User: My starting design is a nanobody against an HxlR family transcriptional regulator from Bacilli.

Nanobody: ELQLVESGGGLVQAGGSLTVSCAASGFTISLNSVGWSRQAPGKERELVAAITPFGDTKYADTVKGRFTISRDNAKNTLYLQMNSLKPEDTAMYYCAKLRNLDRGEVDYWGQGTQVTVSG

Target: MEETPSCRVETALEILTGKWKPSILLELITHDTLRFSELKRNLPNITQKMLTAQLRELELNDIVHREIYQVVPPRVEYSLTDYGKTLIPVLNAINAWGEKHVEHLAQKDMLQDTTPTLASSTSDSF

The predicted pose of the binder on its target:
Amino acid sequence: MEETPSCRVETALEILTGKWKPSILLELITHDTLRFSELKRNLPNITQKMLTAQLRELELNDIVHREIYQVVPPRVEYSLTDYGKTLIPVLNAINAWGEKHVEHLAQKDMLQDTTPTLASSTSDSF
Amino acid sequence: ELQLVESGGGLVQAGGSLTVSCAASGFTISLNSVGWSRQAPGKERELVAAITPFGDTKYADTVKGRFTISRDNAKNTLYLQMNSLKPEDTAMYYCAKLRNLDRGEVDYWGQGTQVTVSG
């Protein structure tokens, strides 16, 4: 019986919210395949235990792929699964709404020039 | 079957402009980091432009301000607009599906399209 419950927004938010999951997803979207040490370095203040737990949860939900290369020492890499990549349009839509929201608030404040703190994404050198 | 097919290369005068394109099949361009690499005669391939799924772009210093990467998600096609071309831009230009953007690691290359800048 799929007729109820009706709203799956809460189900999606359980996966997409929390202190670390959004940041982990954004790192893997932005940087593609990353080693554990690269993820930890890019997420300052996360403990190794917390990062491991967050990646494990994402792996169990089939969002993140964990690949172990049999080299010495072993190399472990993380990437989004094909299923996990289906979250990219969702996150793009959330980001687009967030950008419009910042513009909306700036327009309401146009007589008061408080500098918006949100920076646009940038074009960087390699 | 992943396939990347570049086109649009050719001969152009120094100071001129050219757009190269890359038709992708077997994966969705908007869900992957993709980019353009070039290989000049006697040199190593270098990644010159990349775009992430969220639309963030990165450019090599040698092309920044002159080259613009873009994509058409409906056509699953990647573009590189090259302006203010110089003879040193002469190279084979390759479309790339990236494995790691920061290290410039590539999953898959196209066959390339030749760009020649006379000058």

How does it sit?

Model: All structures and binding effects here come from a computer model's assessment of the interface, not from measurement. Numbering runs sequentially along each chain, without an antibody scheme.

CDR1 lies by the target's Asp32, Lys85, Ile88 and Pro89. CDR2 sets Pro53 and Phe54 against a largely hydrophobic helical patch around target Ile29 and Ile88. CDR3 makes polar contacts around target His31 and Thr33, with salt bridges to Glu38 and Glu77. The target's C-terminal tail runs along CDR2 and the neighboring framework.

User: What does the binder change Phe54Leu do?

Model: Phe54 touches target Leu26, Ile29, Ile88, Leu91 and Asn92. Leucine leaves predicted binding about the same, so the starting design remains the incumbent, the best so far. Leu54 reaches only Ile29, but binder Ser33 gains a hydrogen bond to the target's Thr30 backbone, which may compensate.

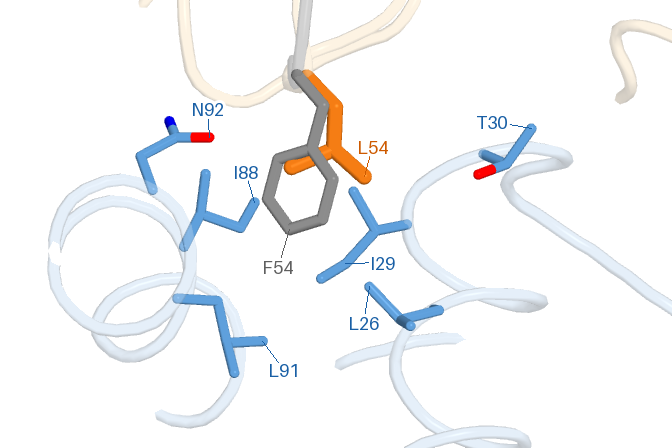
Phe54Leu, with the old side chain gray, the new one orange, and target residues including Leu26, Ile29 and Leu91 blue. Each close-up shows one of several predicted models, with close polar atoms joined by dashes; a bond that most other predictions lack is treated as absent in the text.

User: And Tyr59Arg?

Model: Tyr59 rests against target Ser123 and pairs its backbone with Asp124 and Phe126. The variant performs about equally in silico and is not kept. Arg59 has no steady partner, and other tail contacts vanish too, suggesting that this pairing contributes little.

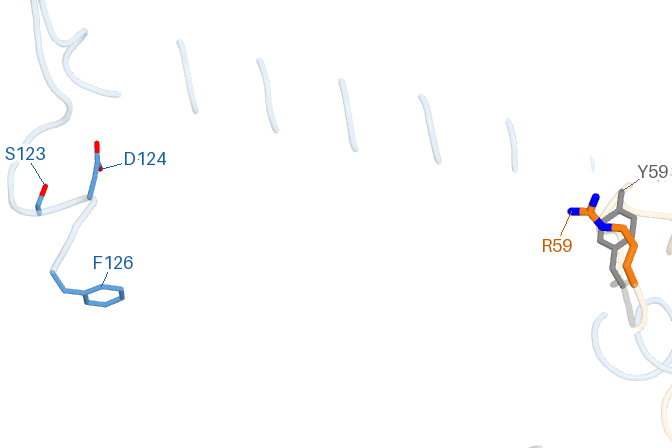
Tyr59Arg beside target Ser123, Asp124 and Phe126.

User: What about Phe54Met?

Model: This again replaces the ring lying on the helical patch. The change is predicted to strengthen binding, and the variant becomes the incumbent. Met54 keeps target Leu26, Ile29, Leu91 and Asn92. Binder Ser33 trades its hydrogen bond with target Asp32 for one to the Thr30 backbone, binder Thr52 meets Thr30, and the Pro53 backbone bonds to target Asn92. A long, flexible side chain may fill the patch while letting its neighbors settle.

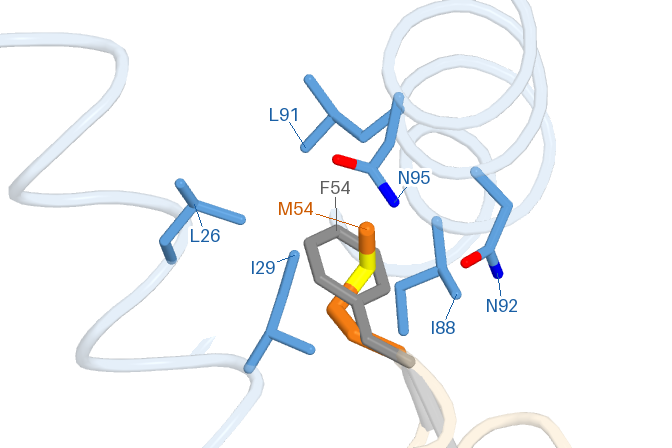
Phe54Met among target Leu26, Ile29, Ile88, Leu91 and Asn92.

User: How does Pro53Val fare?

Model: Pro53 touches target Ile29 and Ile88, besides bonding to Asn92. Valine underperforms badly in silico. It still reaches both isoleucines, but the backbone bond goes, and binder Met54 loses target Leu91. Proline's rigid ring probably shapes the loop for this surface.

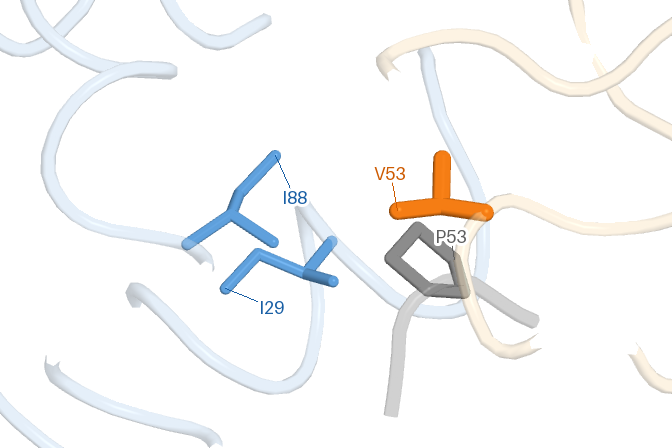
Pro53Val with target Ile29 and Ile88.

User: What happens with Asn100Asp?

Model: Asn100 hydrogen-bonds to the backbone of target Thr33. Aspartate is predicted to weaken binding. It merely touches Thr33, and binder Arg99 loses its backbone pairing there. A likely cause is that aspartate lacks the amide hydrogen that asparagine can donate.

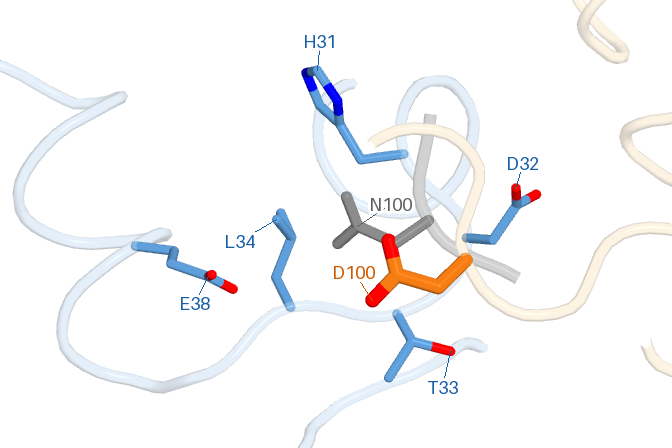
Asn100Asp near target Asp32, Thr33 and Glu38.

User: And Arg103Glu?

Model: Arg103 forms a salt bridge with target Glu38 while lying near the like-charged Arg35. By the model, this variant is less likely to bind. Glu103 puts a negative charge beside Glu38, presumably turning attraction into repulsion.

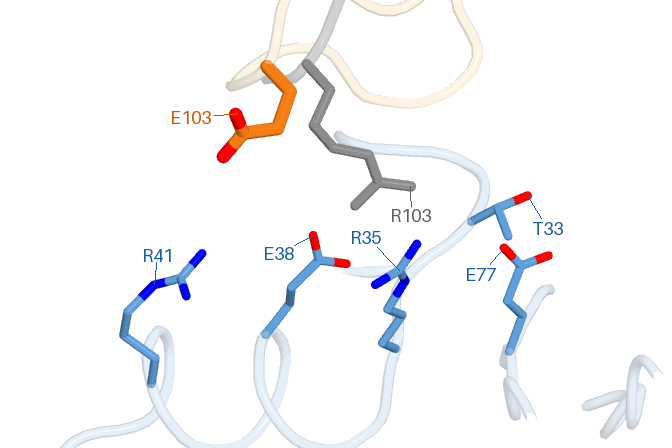
Arg103Glu with target Arg35, Glu38 and Arg41.

User: What does Lys58Asn do?

Model: Lys58 lies against Asp124 and Phe126 in the target's tail. The change is predicted to impair binding. The shorter Asn58 holds no lasting contact, and binder Leu101 loses its packing against target His31. Since Tyr59Arg sheds tail contacts at no evident cost, the tail alone may not explain this.

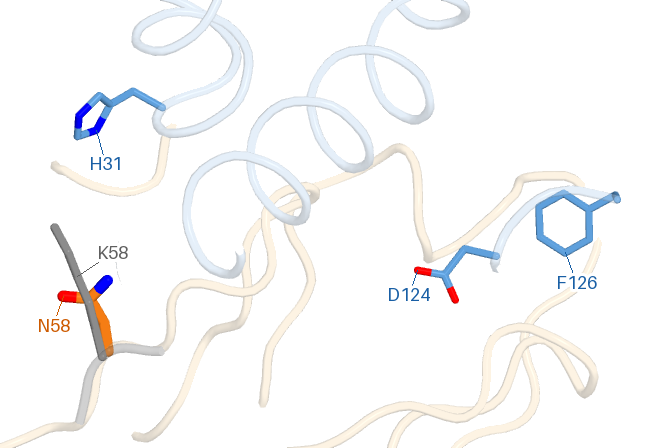
Lys58Asn with target His31, Asp124 and Phe126.

User: How about Asp102Gly?

Model: Asp102 touches target His31 and hydrogen-bonds to it. Predicted binding is essentially unchanged, and the incumbent stays. Gly102 bonds to His31 through its backbone, so the aspartate side chain appears dispensable.

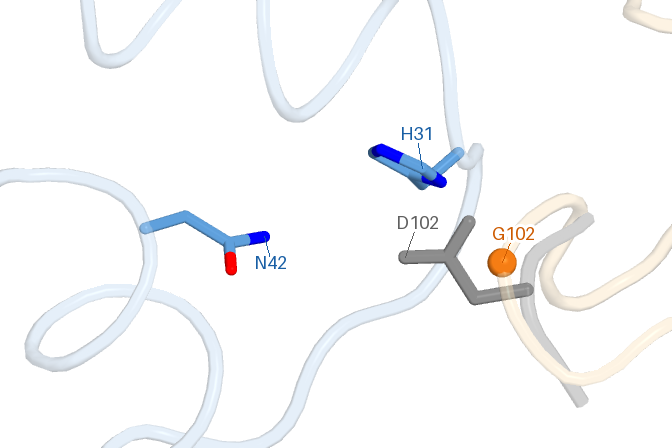
Asp102Gly near target His31 and Asn42.

User: And Asp102Leu at the same position?

Model: This step replaces the same aspartate on target His31. It comes out about level in silico and is not kept. Leu102 touches target His31, Leu34 and Glu38, and binder Asn100 gains a hydrogen bond to Glu38. These gains may just balance the lost bond to His31.

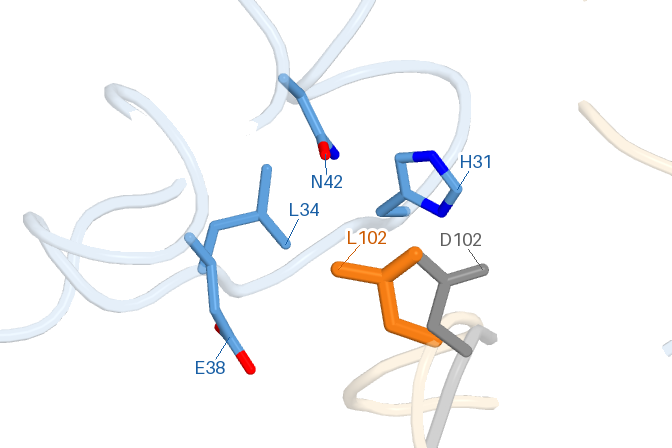
Asp102Leu beside target His31, Leu34 and Glu38.

User: What about Asn32Trp together with Tyr59Lys?

Model: Binder Asn32 hydrogen-bonds to target Lys85, and Tyr59 pairs with the tail. The combination underperforms in silico. Trp32 leans on target Asp32 and Lys85, Lys59 has no stable contact, and binder Asp102 loses its bond to target His31. The neutral Tyr59Arg result casts some suspicion on the bulky tryptophan, but neither change is isolated.

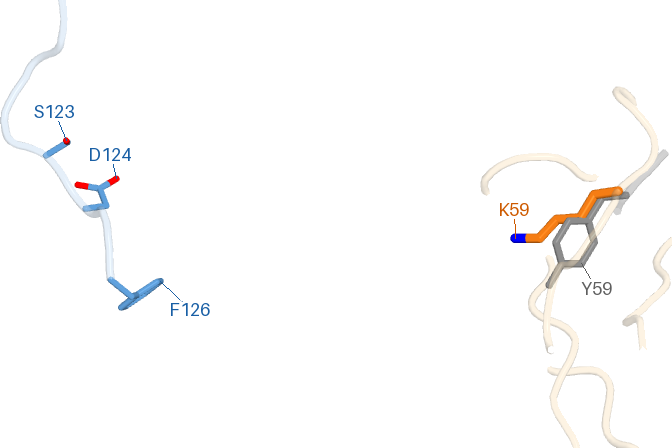
Tyr59Lys with target Ser123, Asp124 and Phe126.

User: And Arg99Ile with Leu101Glu?

Model: Arg99 pairs backbones with target Thr33, hydrogen-bonds to Tyr69 and forms a salt bridge with Glu77, while binder Leu101 touches target His31. The pair is predicted to weaken binding severely. The model cannot place this variant reliably, so its contacts are unknown. Isoleucine cannot supply arginine's polar interactions, and glutamate puts charge at a nonpolar position; either or both could be responsible.

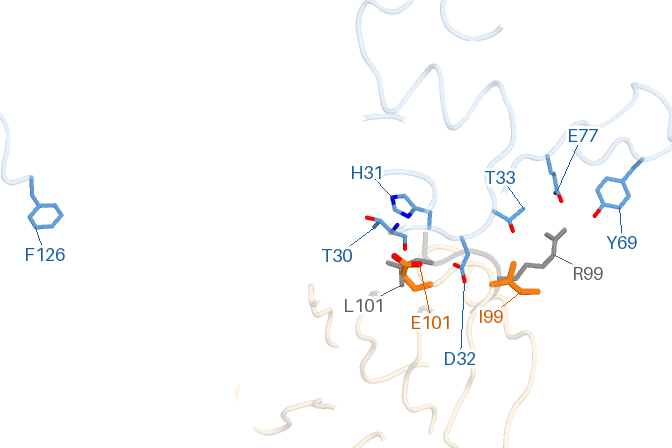
Arg99Ile and Leu101Glu with target His31, Thr33, Tyr69 and Glu77.

User: What does Leu98His do?

Model: Leu98 only grazes target Asp32. Histidine makes binding less likely, by the model. It is just as peripheral, but binder Leu101 and Asp102 lose their packing against target His31. Position 98 may therefore act through the shape of CDR3.

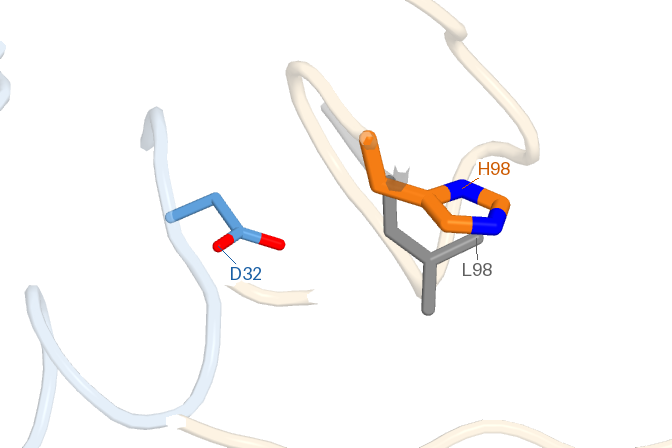
Leu98His beside target Asp32.

User: How does Pro53Glu fare?

Model: Pro53 sits against target Ile29 and Ile88, its backbone bonded to Asn92. Glutamate is predicted to impair binding greatly, and no dependable arrangement of the complex emerges. A charge probably suits this hydrophobic spot poorly, and the loop also loses proline's constraint.

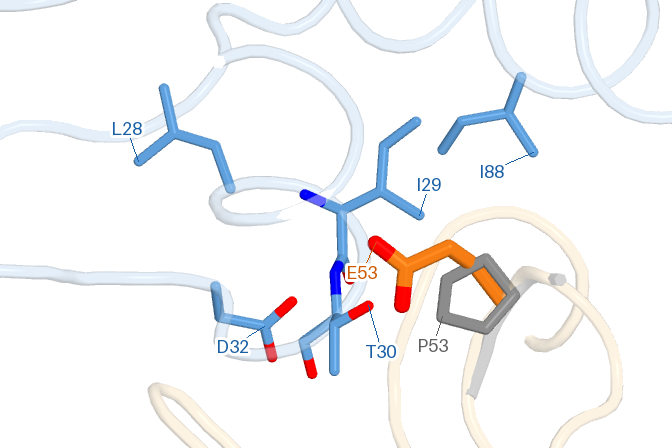
Pro53Glu laid onto the earlier design's pose, with target Ile29, Asp32 and Ile88.

User: And Pro53Tyr with Leu101His?

Model: Pro53 contacts those same isoleucines, and Leu101 meets target His31. By the model, this variant is far less likely to bind, and its placement is uncertain. The changes cannot be separated, though the result fits the need for proline that valine and glutamate suggest.

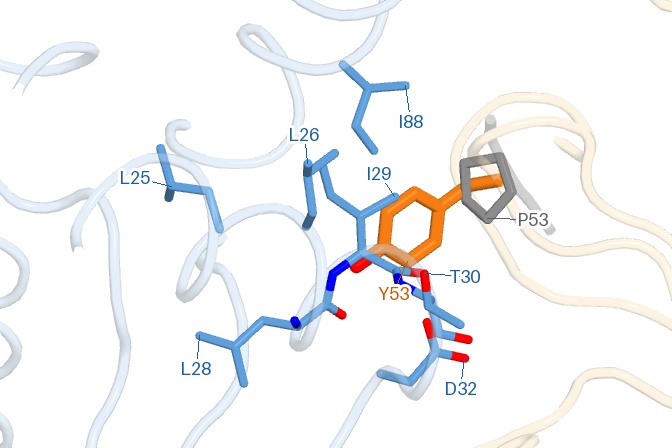
Pro53Tyr laid onto the earlier design's pose, with target Leu26, Ile29 and Ile88.

User: What about Met54Tyr?

Model: Met54 nestles among target Leu26, Ile29, Leu91 and Asn92. Tyrosine underperforms by a wide margin in silico. It loses Leu91, and the neighboring contacts with target Thr30 and Asn92 that accompany methionine disappear. A rigid ring may keep the loop from settling, as phenylalanine's may, with the hydroxyl an added burden on a hydrophobic patch.

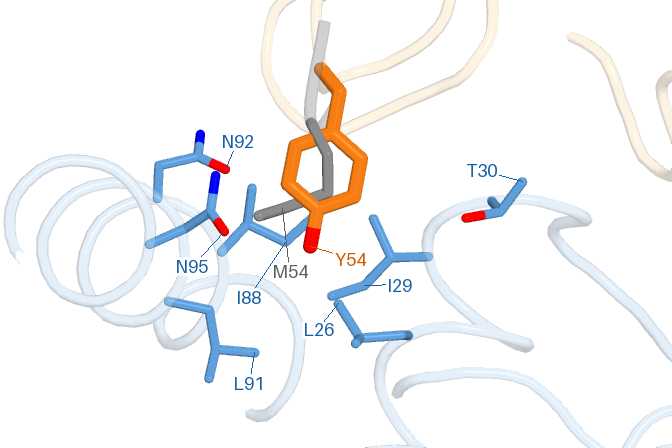
Met54Tyr among target Leu26, Ile29, Leu91 and Asn92.

User: What happens with Leu98Ile plus Asp102Leu?

Model: Leu98 brushes target Asp32, and Asp102 bonds to target His31. Together the changes are predicted to improve binding, and both join Met54 in the incumbent. Ile98 still only skims Asp32. Leu102 again touches target His31, Leu34 and Glu38, with binder Asn100 bonding to Glu38. Because Asp102Leu alone is neutral, Ile98 seems to matter, by itself or in combination, but the contacts do not show how.

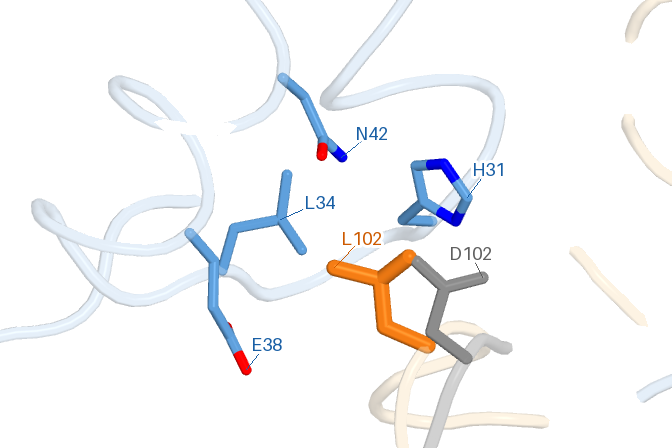
Asp102Leu with target His31, Leu34, Glu38 and Asn42.

User: And Asp107Ala?

Model: Asp107, in CDR3, has no persistent contact with the target. The variant outperforms the incumbent in silico and replaces it. Ala107 has no partner either, and binder Leu47, Ala50 and Lys58 lose contacts with the tail. These differences do not explain the gain; an effect on loop shape or overall charge is possible.

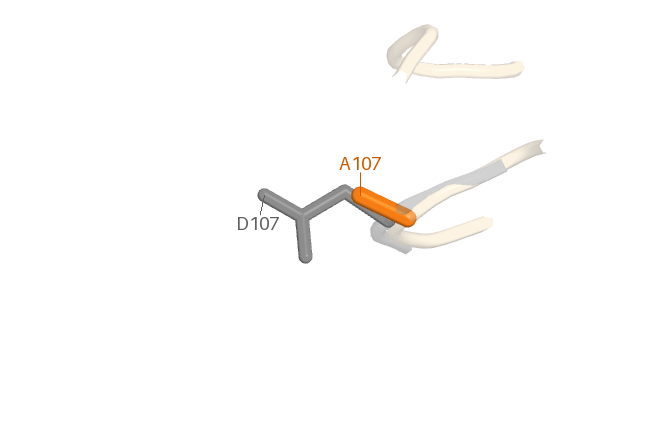
Asp107Ala, with no target residue close enough to be drawn.

User: How about Asn100Ser with Leu101Phe?

Model: Asn100 now bonds to target Glu38 and the Thr33 backbone. Leu101 touches target Thr30 and His31 and pairs with the latter's backbone. This step is predicted to weaken binding sharply. Ser100 keeps Thr33 but loses Glu38, while Phe101 keeps His31 but loses Thr30. Serine may be too short, or the ring may fit poorly; the step does not distinguish them.

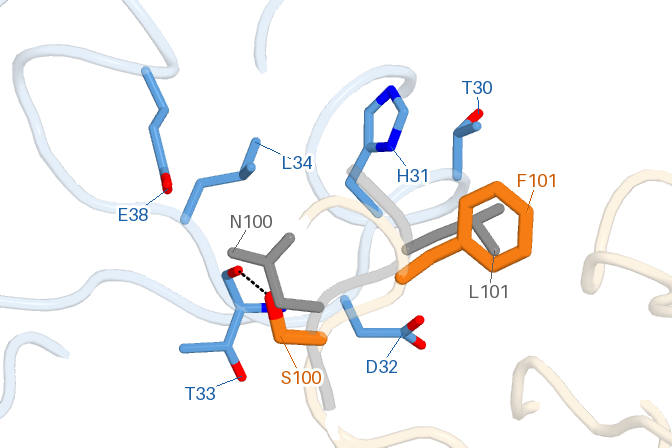
Asn100Ser and Leu101Phe with target Thr30, His31, Thr33 and Glu38.

User: Where does that leave the design?

Model: The overall best carries Phe54Met, Leu98Ile, Asp102Leu and Asp107Ala. It far outperforms the starting design in silico, and its interface is predicted with confidence.

Final sequence: ELQLVESGGGLVQAGGSLTVSCAASGFTISLNSVGWSRQAPGKERELVAAITPMGDTKYADTVKGRFTISRDNAKNTLYLQMNSLKPEDTAMYYCAKIRNLLRGEVAYWGQGTQVTVSG

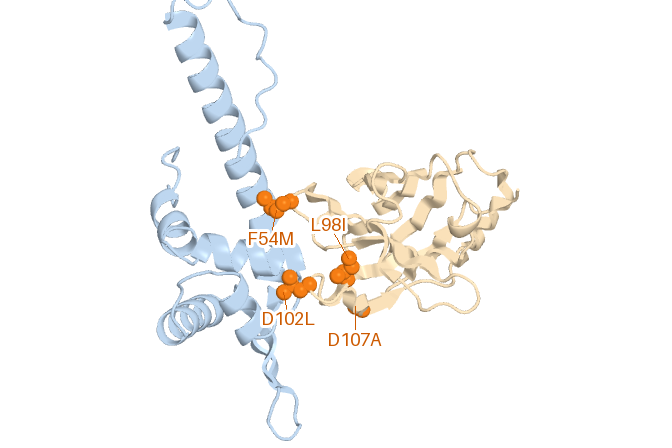
The whole final complex, with the target pale blue, the binder pale orange, and side chains that differ from the start as orange spheres.

User: What does this target want from a binder?

Model: The predictions favor a CDR2 that fits the helical patch: proline at 53 against target Ile29 and Ile88, and flexible, nonpolar methionine at 54 reaching Leu26, Ile29, Leu91 and Asn92.

In CDR3, they favor backbone pairing with target His31 and Thr33, a hydrogen-bonding asparagine at 100, and positive Arg103 facing target Glu38. Arg99, which reaches target Tyr69 and Glu77, and nonpolar Leu101, on target Thr30 and His31, look worth keeping, though neither is changed alone. Ile98 combined with Leu102 is favored, as is alanine over aspartate at 107, away from the interface.

The predictions argue against replacing Pro53, and against tyrosine at 54, histidine at 98, asparagine at 58, or acidic side chains at 100 and 103. Contacts with the target's tail are an unreliable guide, since several disappear without any predicted loss of binding.